Interviewer: A lone tryptophan sits among glutamates and hydrophobic side chains at the binding site of this target, a bacterial four helix bundle protein.

The target sequence is: MQNDECGMQRGSMEQKRDILERTKAFALRIIRLYSALPQKTEAQVLGKQVLRSGTSVGAQLREGKRSRSDVEMISKTESALQELEETAYWLELLAESGIVKAELLADLQRETDELTAILVTSVKTLKSRKAK

The starting minibinder, 86 residues long, is: MSKEEIFRAALDEIGEELEKSGDEKSIELYQRKARRAIRALEKTKGSPEKDAVAFMVVNLKSIKNVFSKFPNVTKIVDKYIKKLQQ

Computed backbone of the complex, before any changes:
């Protein structure tokens, strides 16, 4: 149907076009999580780690885009994927250790996975074009 | 024993306990978690001992919760948390 096709194309374009804004919003959510963590040493140790890794994702992508180089963009996107994997690990530990209730992290964990899937596809596409 | 050596010993003993269970899904899950924990342990290098111990304790608490259906894992975790905090 016309609405379904239009809505599908619009949704897909918005996700792809706004990856820099989406990763900025993600970084802001990580900052809010960090600000809400208990002052106990265990929470602060994990919090500082997730703050660094979670805010680095968008920074890496912006650096890759600024370079206007496919080689550099591949490199920075792979670095961002490493930061997302690390972020997922810290979020998992916060939930599994009981420092943060798992339901409070579920949406952030889902976004981490979605961003990972998007960037995996981006790297594959970039590498496929560069192979020429 | 250093705190890192105590932590590695804990991970080894937990792994041995899970191998005895024959539960292949739990063994595979644990091996992934243990490898991630060891890799992440490098993030504690240069940190105060208090912070490194906090990281190790949180990891063991996570393992205890995830593998709670194995009472002997709980016993091993509790033993090593005590050693790390001495």
């Amino acid at each position: 149907m016309q609405n379904d096709e239009c809505g599908m194309q619009r949704g897909s374009m918005e996700q792809k076009r706004d990856i820099l804004e989406r990763t900025k919003a993600f970084a802001l959510r990580i900052i809010r999580l960090y600000s809400a963590l208990p002052q106990k040493t265990e929470a602060q140790v994990l919090g500082k780690q997730v703050l660094r890794s979670g805010t680095s994702v968008g920074a890496q992508l912006r650096e890759g885009k600024r370079s206007r180089s496919d080689v550099e963009m591949i490199s920075k996107t792979e670095s961002a994927l490493q930061e997302l994997e690390e972020t997922a690990y810290w979020l998992e530990l916060l939930a599994e250790s009981g420092i943060v209730k798992a339901e409070l992290l579920a949406d952030l964990q889902r976004e981490t996975d979605e961003l990972t899937a998007i960037l995996v596809t981006s790297v594959k596409t970039l590498k496929s074009r560069k192979a020429k | 024993m250093s705190k890192e050596e105590i932590f590695r010993a804990a991970l080894d003993e937990i792994g041995e306990e899970l191998e005895k269970s024959g539960d292949e899904k739990s063994i595979e899950l644990y091996q992934r978690k243990a490898r991630r924990a060891i890799r992440a342990l490098e993030k504690t290098k240069g940190s105060p001992e208090k912070d490194a111990v906090a990281f190790m304790v949180v990891n063991l608490k996570s393992i205890k919760n995830v593998f709670s259906k194995f009472p002997n894992v709980t016993k091993i975790v509790d033993k090593y948390i005590k050693k790390l905090q001495q």

How should we read the comparisons?

Designer: Every structure and shift in binding here is a computational prediction, not an observation. Each step alters the current lead, the best design so far. Changed residues always belong to the binder, and the partners they contact belong to the target.

Interviewer: What does Arg36 to Val do, in the binder's second helix?

Designer: Predicted affinity is much lower. Arginine forms salt bridges with Glu85 and Glu92 while resting against Tyr89. Valine keeps only the tyrosine contact, so losing the charge beside this acidic patch is the likely cost.

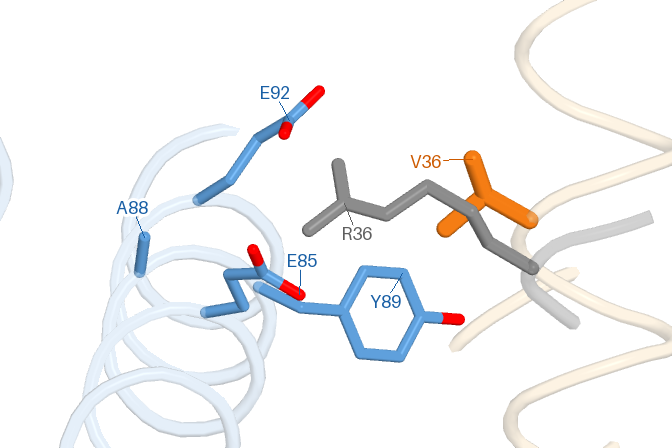
Arg36 to Val near target Glu85, Tyr89 and Glu92, with the old side chain gray, the new one orange and target residues blue. Dashes in these pictures mark polar contacts in a single prediction; a bond that most other predictions lack is treated as absent in the text.

Interviewer: And Val57 to Tyr, in the third helix?

Designer: Predicted binding is about the same. Tyrosine lies against Glu42, which valine only grazes, but binder Lys61 loses its salt bridge to that glutamate. The effects may cancel, and the starting design remains the current lead.

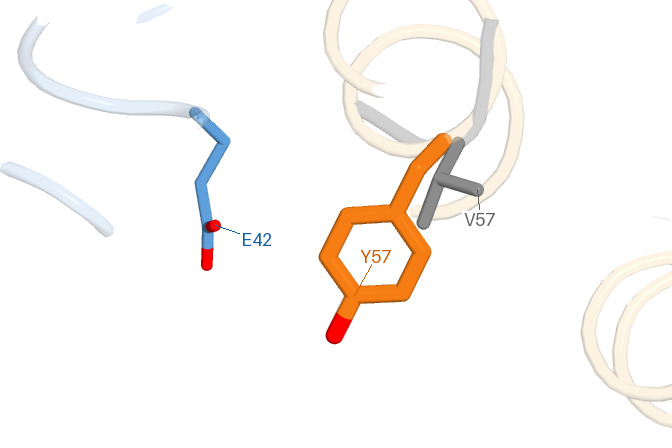
Val57 to Tyr beside target Glu42.

Interviewer: What about Lys43 to Tyr in the second helix, with Ser62 to Ala in the third?

Designer: The pair is predicted to boost binding and enters the current lead. Tyrosine trades a salt bridge with Glu86 for a hydrogen bond, stays against Trp90, and removes a positive charge near target Arg52. Alanine gives up a hydrogen bond to Glu96 but fits against both Glu96 and Ser97. Either change could be responsible.

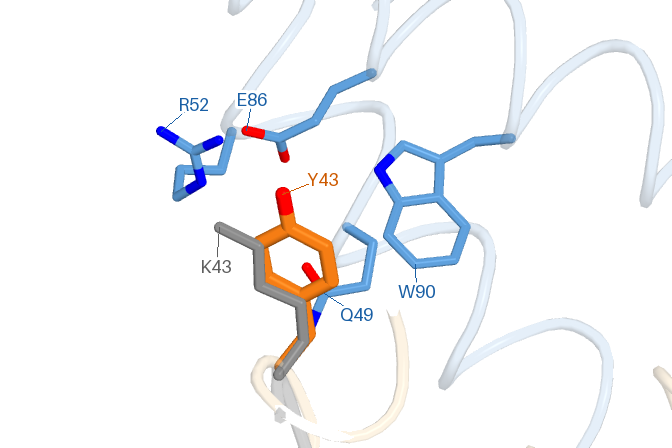
Lys43 to Tyr among target Arg52, Glu86 and Trp90.

Interviewer: How do Lys50 to Asn, Asn59 to Tyr and Val66 to Ser fare, all in the third helix?

Designer: They make a far poorer predicted binder. Position 50 lets go of Thr41, and position 66 of Glu96. Asn59 hydrogen-bonds to Tyr89 and leans on Leu93, whereas tyrosine hardly reaches either. Three footholds weaken together, so the blame cannot be assigned.

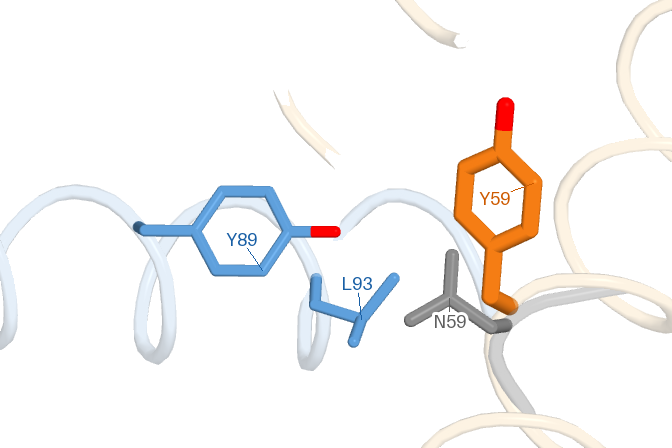
Asn59 to Tyr near target Tyr89 and Leu93.

Interviewer: Suppose Lys33 to Tyr comes with Lys50 to Asn and Asn65 to Glu?

Designer: That is computed to be strongly unfavorable, and no reliable bound arrangement emerges. In the current lead, Lys33 pairs with Glu92 and Glu96, Lys50 touches Thr41, and Asn65 hydrogen-bonds to the Glu96 backbone. Removing two positive charges and adding a negative one plausibly suits this acidic surface badly.

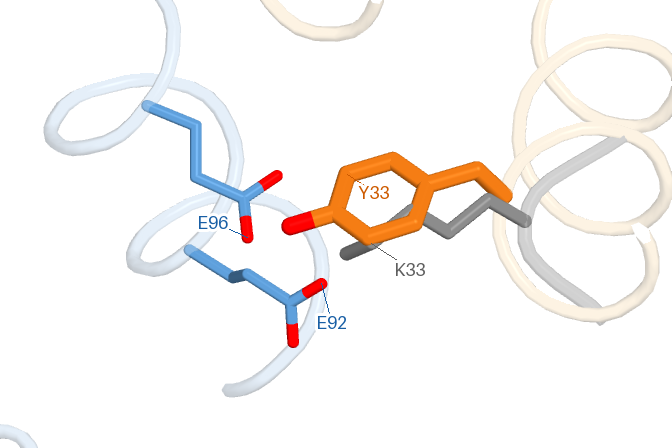
Lys33 to Tyr, overlaid on the earlier pose, near target Glu92 and Glu96.

Interviewer: What happens with Ala37 to Leu, in the second helix?

Designer: It is expected to be a much weaker binder. Alanine just brushes Tyr89, and the leucine variant cannot be placed with confidence. There may be too little room for a larger side chain.

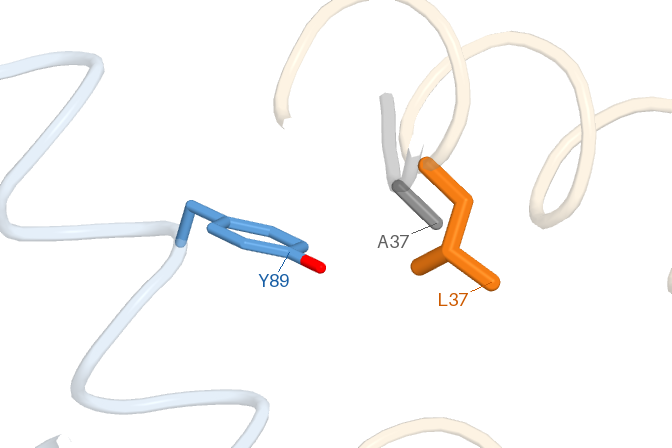
Ala37 to Leu beside target Tyr89.

Interviewer: And Asn59 to Met with Ala62 to Leu?

Designer: Predicted affinity is far lower, with no dependable pose. Methionine cannot reproduce asparagine's hydrogen bond to Tyr89, and leucine may crowd Glu96 and Ser97, where alanine fits. This step cannot separate the two.

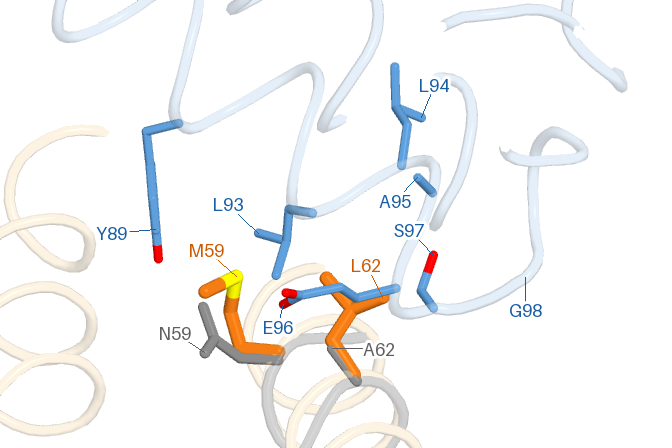
Ala62 to Leu and Asn59 to Met, overlaid on the earlier pose, near target Tyr89, Leu93, Glu96 and Ser97.

Interviewer: What does Lys33 to Tyr do alone?

Designer: It is predicted to diminish binding sharply, again leaving the pose uncertain. A neutral ring cannot replace the salt bridges from the second helix to Glu92 and Glu96, which suggests that this lysine is an anchor.

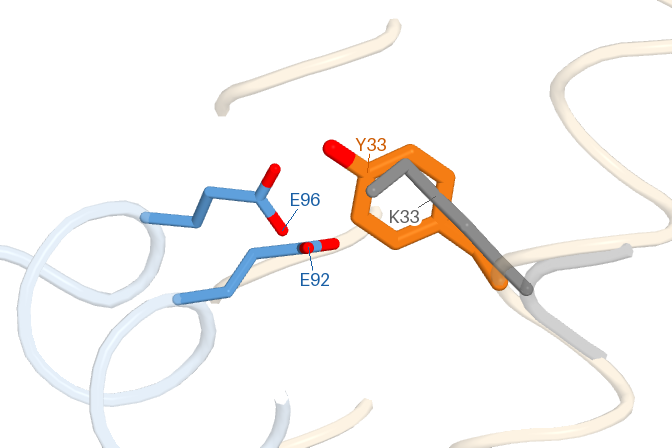
Lys33 to Tyr alone, overlaid on the earlier pose, beside target Glu92 and Glu96.

Interviewer: How about Ala62 to Ile?

Designer: That is a much poorer predicted binder. Isoleucine reaches Leu93 as well as Glu96 and Ser97, but binder Tyr43 loses its hydrogen bond to Glu86, Ala54 leaves Thr41, and Val58 leaves Leu46. Bulk here seems to push the rest of the interface out of position.

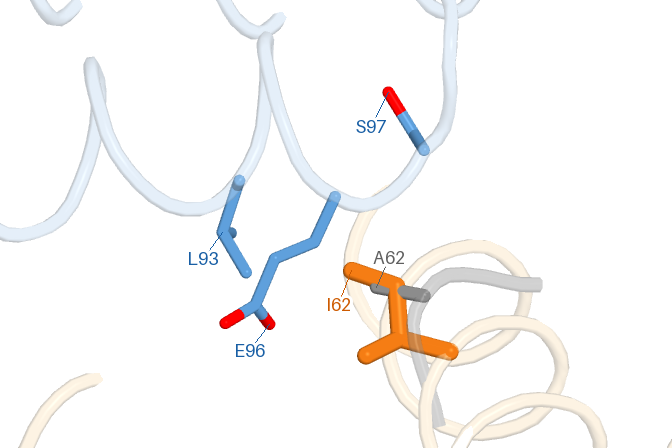
Ala62 to Ile among target Leu93, Glu96 and Ser97.

Interviewer: What follows from Tyr43 to Gln with Val66 to Leu?

Designer: Predicted affinity hardly moves, so neither is kept. Glutamine preserves the hydrogen bond to Glu86 but loses Trp90, while leucine meets Glu96 as valine does. Binder Arg36 switches its salt bridge from Glu92 to Glu85, and binder Arg39 joins it there, perhaps compensating.

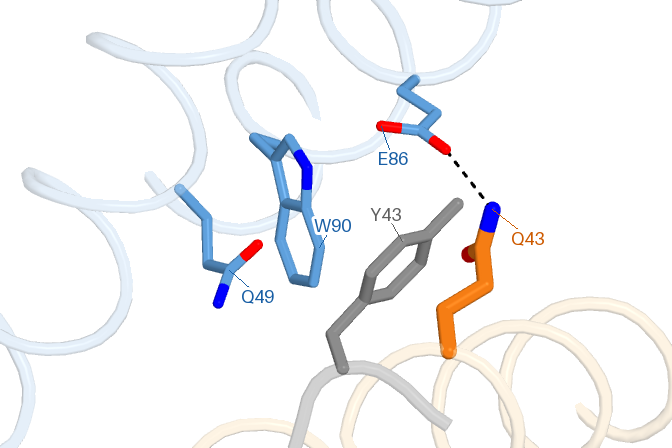
Tyr43 to Gln near target Gln49, Glu86 and Trp90.

Interviewer: And Arg36 to Tyr, Val58 to Thr and Asn59 to Met together?

Designer: The combination is computed to be highly unfavorable. Position 36 keeps Tyr89 but loses its Glu92 salt bridge and its hydrogen bond to the Glu85 backbone. Threonine still meets Glu42 and Leu46, and methionine keeps Leu93 without bonding to Tyr89. Packing largely survives, which points toward the lost polar interactions.

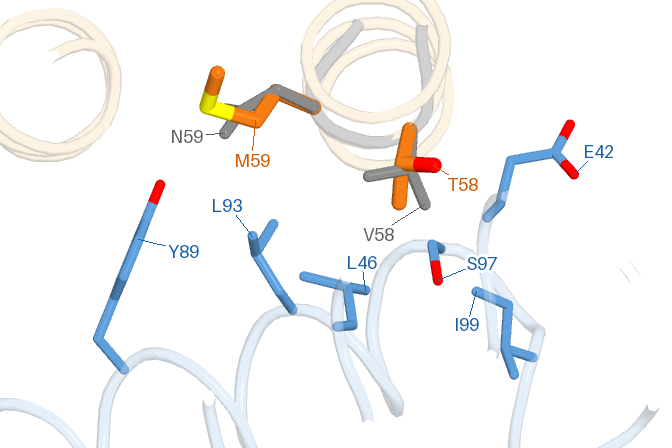
Val58 to Thr and Asn59 to Met near target Glu42, Leu46, Tyr89 and Leu93.

Interviewer: What about Thr44 to Phe, in the second helix?

Designer: Predicted affinity is higher, and this becomes the current lead. Threonine has no lasting contact, whereas phenylalanine settles against Val45, Gln49 and Trp90. Binder Ala54, Phe55 and Val58 also gain hydrophobic partners in Val45, Leu93 and Ile99, respectively. Burying more nonpolar surface probably outweighs the hydrogen bonds lost by binder Arg36 and Tyr43.

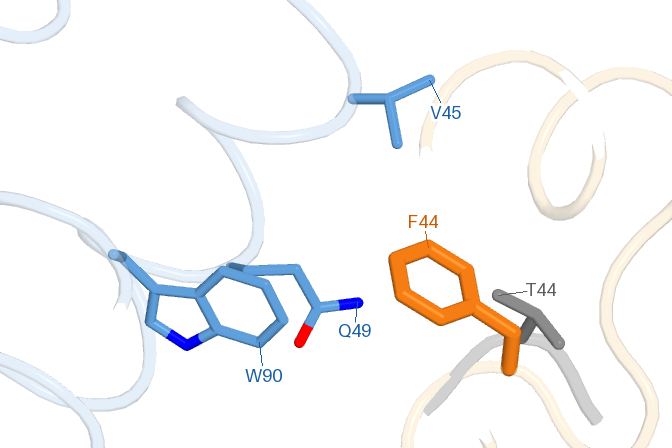
Thr44 to Phe among target Val45, Gln49 and Trp90.

Interviewer: How do Ala40 to Gly, Tyr43 to Lys and Asn59 to Val compare?

Designer: That variant is expected to be a stronger binder, and all three changes carry forward. Glycine only skims Tyr89, where alanine rests against it. Lysine restores the Glu86 salt bridge despite nearby target Arg52. Valine exchanges the Tyr89 hydrogen bond for hydrophobic contact with Leu93. Meanwhile, binder Arg39 gains a bridge to Glu85 and Arg36 loses one to Glu92. No single change can take the credit.

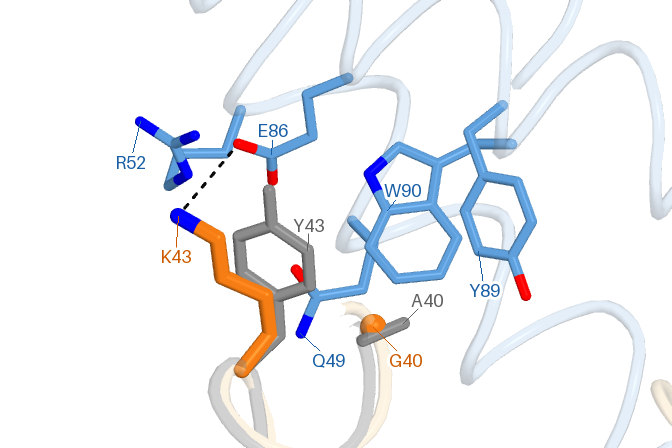
Tyr43 to Lys and Ala40 to Gly near target Arg52, Glu86, Tyr89 and Trp90.

Interviewer: What does Lys61 to Thr do, in the third helix?

Designer: It is computed to be roughly neutral, so lysine stays. The salt bridge to Glu42 gives way to contact with Ser97, suggesting that this charge is replaceable.

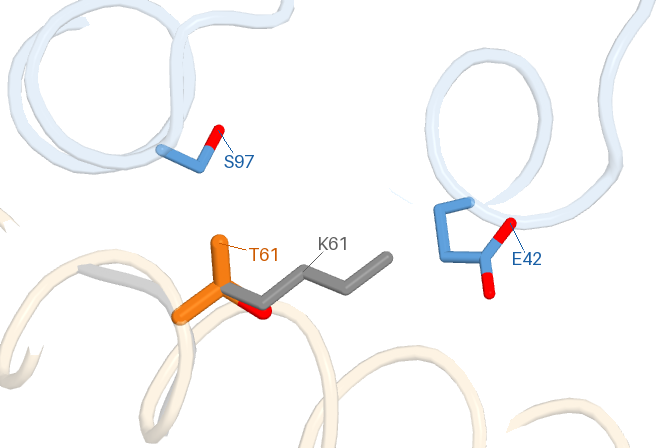
Lys61 to Thr near target Glu42 and Ser97.

Interviewer: And Lys43 to Thr?

Designer: Predicted binding is similar, and the current lead stands. Threonine loses the Glu86 salt bridge but keeps Trp90, touches Gln49 and avoids the like charge of target Arg52. That may be an even trade.

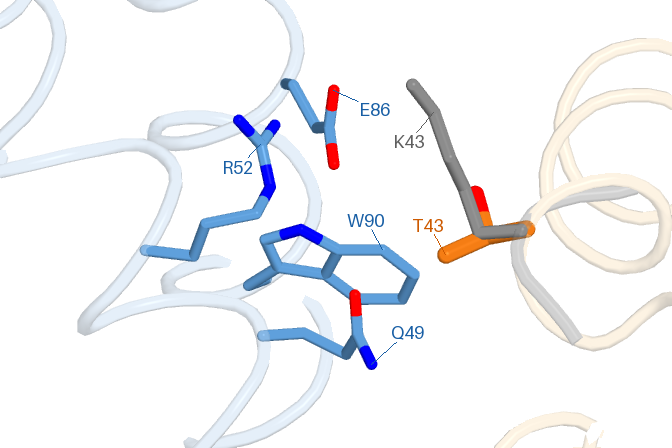
Lys43 to Thr among target Gln49, Arg52, Glu86 and Trp90.

Interviewer: How about Phe55 to Tyr, in the third helix?

Designer: Expected affinity is essentially unchanged, so phenylalanine remains. Both rings nestle against Tyr89, Trp90 and Leu93. The added hydroxyl hydrogen-bonds to Tyr89, perhaps only repaying the cost of leaving water.

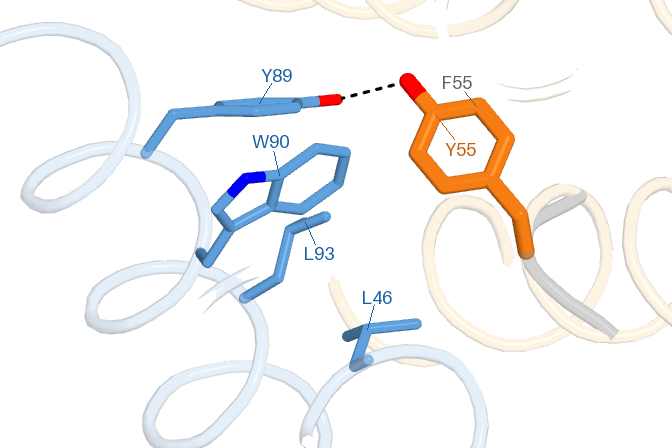
Phe55 to Tyr among target Tyr89, Trp90 and Leu93.

Interviewer: And Arg36 to Met with Val58 to Phe?

Designer: They are predicted to diminish binding greatly. Methionine keeps Tyr89 but loses the Glu85 salt bridge, while phenylalanine adds Ile99 to its partners Glu42 and Leu46. The lost charge fits the earlier results at position 36, though the larger ring could also contribute.

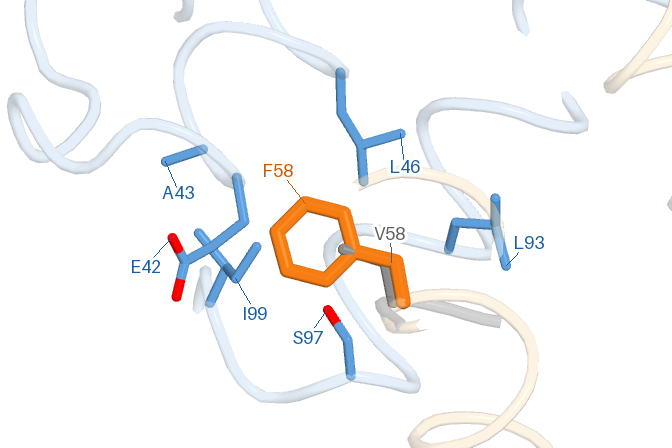
Val58 to Phe near target Glu42, Leu46 and Ile99.

Interviewer: Which design comes out best overall?

Designer: The one carrying Ala40 to Gly, Thr44 to Phe, Asn59 to Val and Ser62 to Ala, with lysine back at 43. It is a far better predicted binder than the start, and its interface is modelled with confidence.

Its sequence is: MSKEEIFRAALDEIGEELEKSGDEKSIELYQRKARRAIRGLEKFKGSPEKDAVAFMVVVLKAIKNVFSKFPNVTKIVDKYIKKLQQ

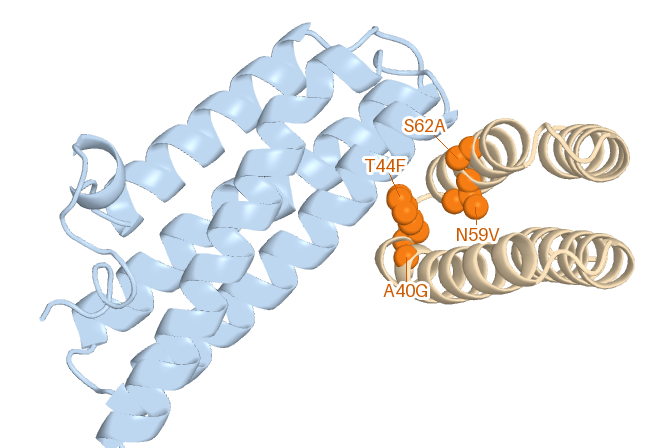
The final complex, with the target pale blue, the binder pale orange and side chains that differ from the start as orange spheres.

Interviewer: So what does this target want from a binder?

Designer: The predictions favor a hydrophobic center bordered by positive charges. On the binder, Lys33 pairs with Glu92 and Glu96, while Arg36 and Arg39 face Glu85. Aromatic rings at 44 and 55 flank target Trp90, and compact valines at 58 and 59 cover Leu46 and Leu93. Binder positions 43 and 61 are more forgiving, each accepting threonine.

They also favor keeping binder positions 37 and 62 small. Avoid bulk there, and avoid removing the charge at 33 or 36. An added contact appears to help only when the rest of the interface can accommodate it.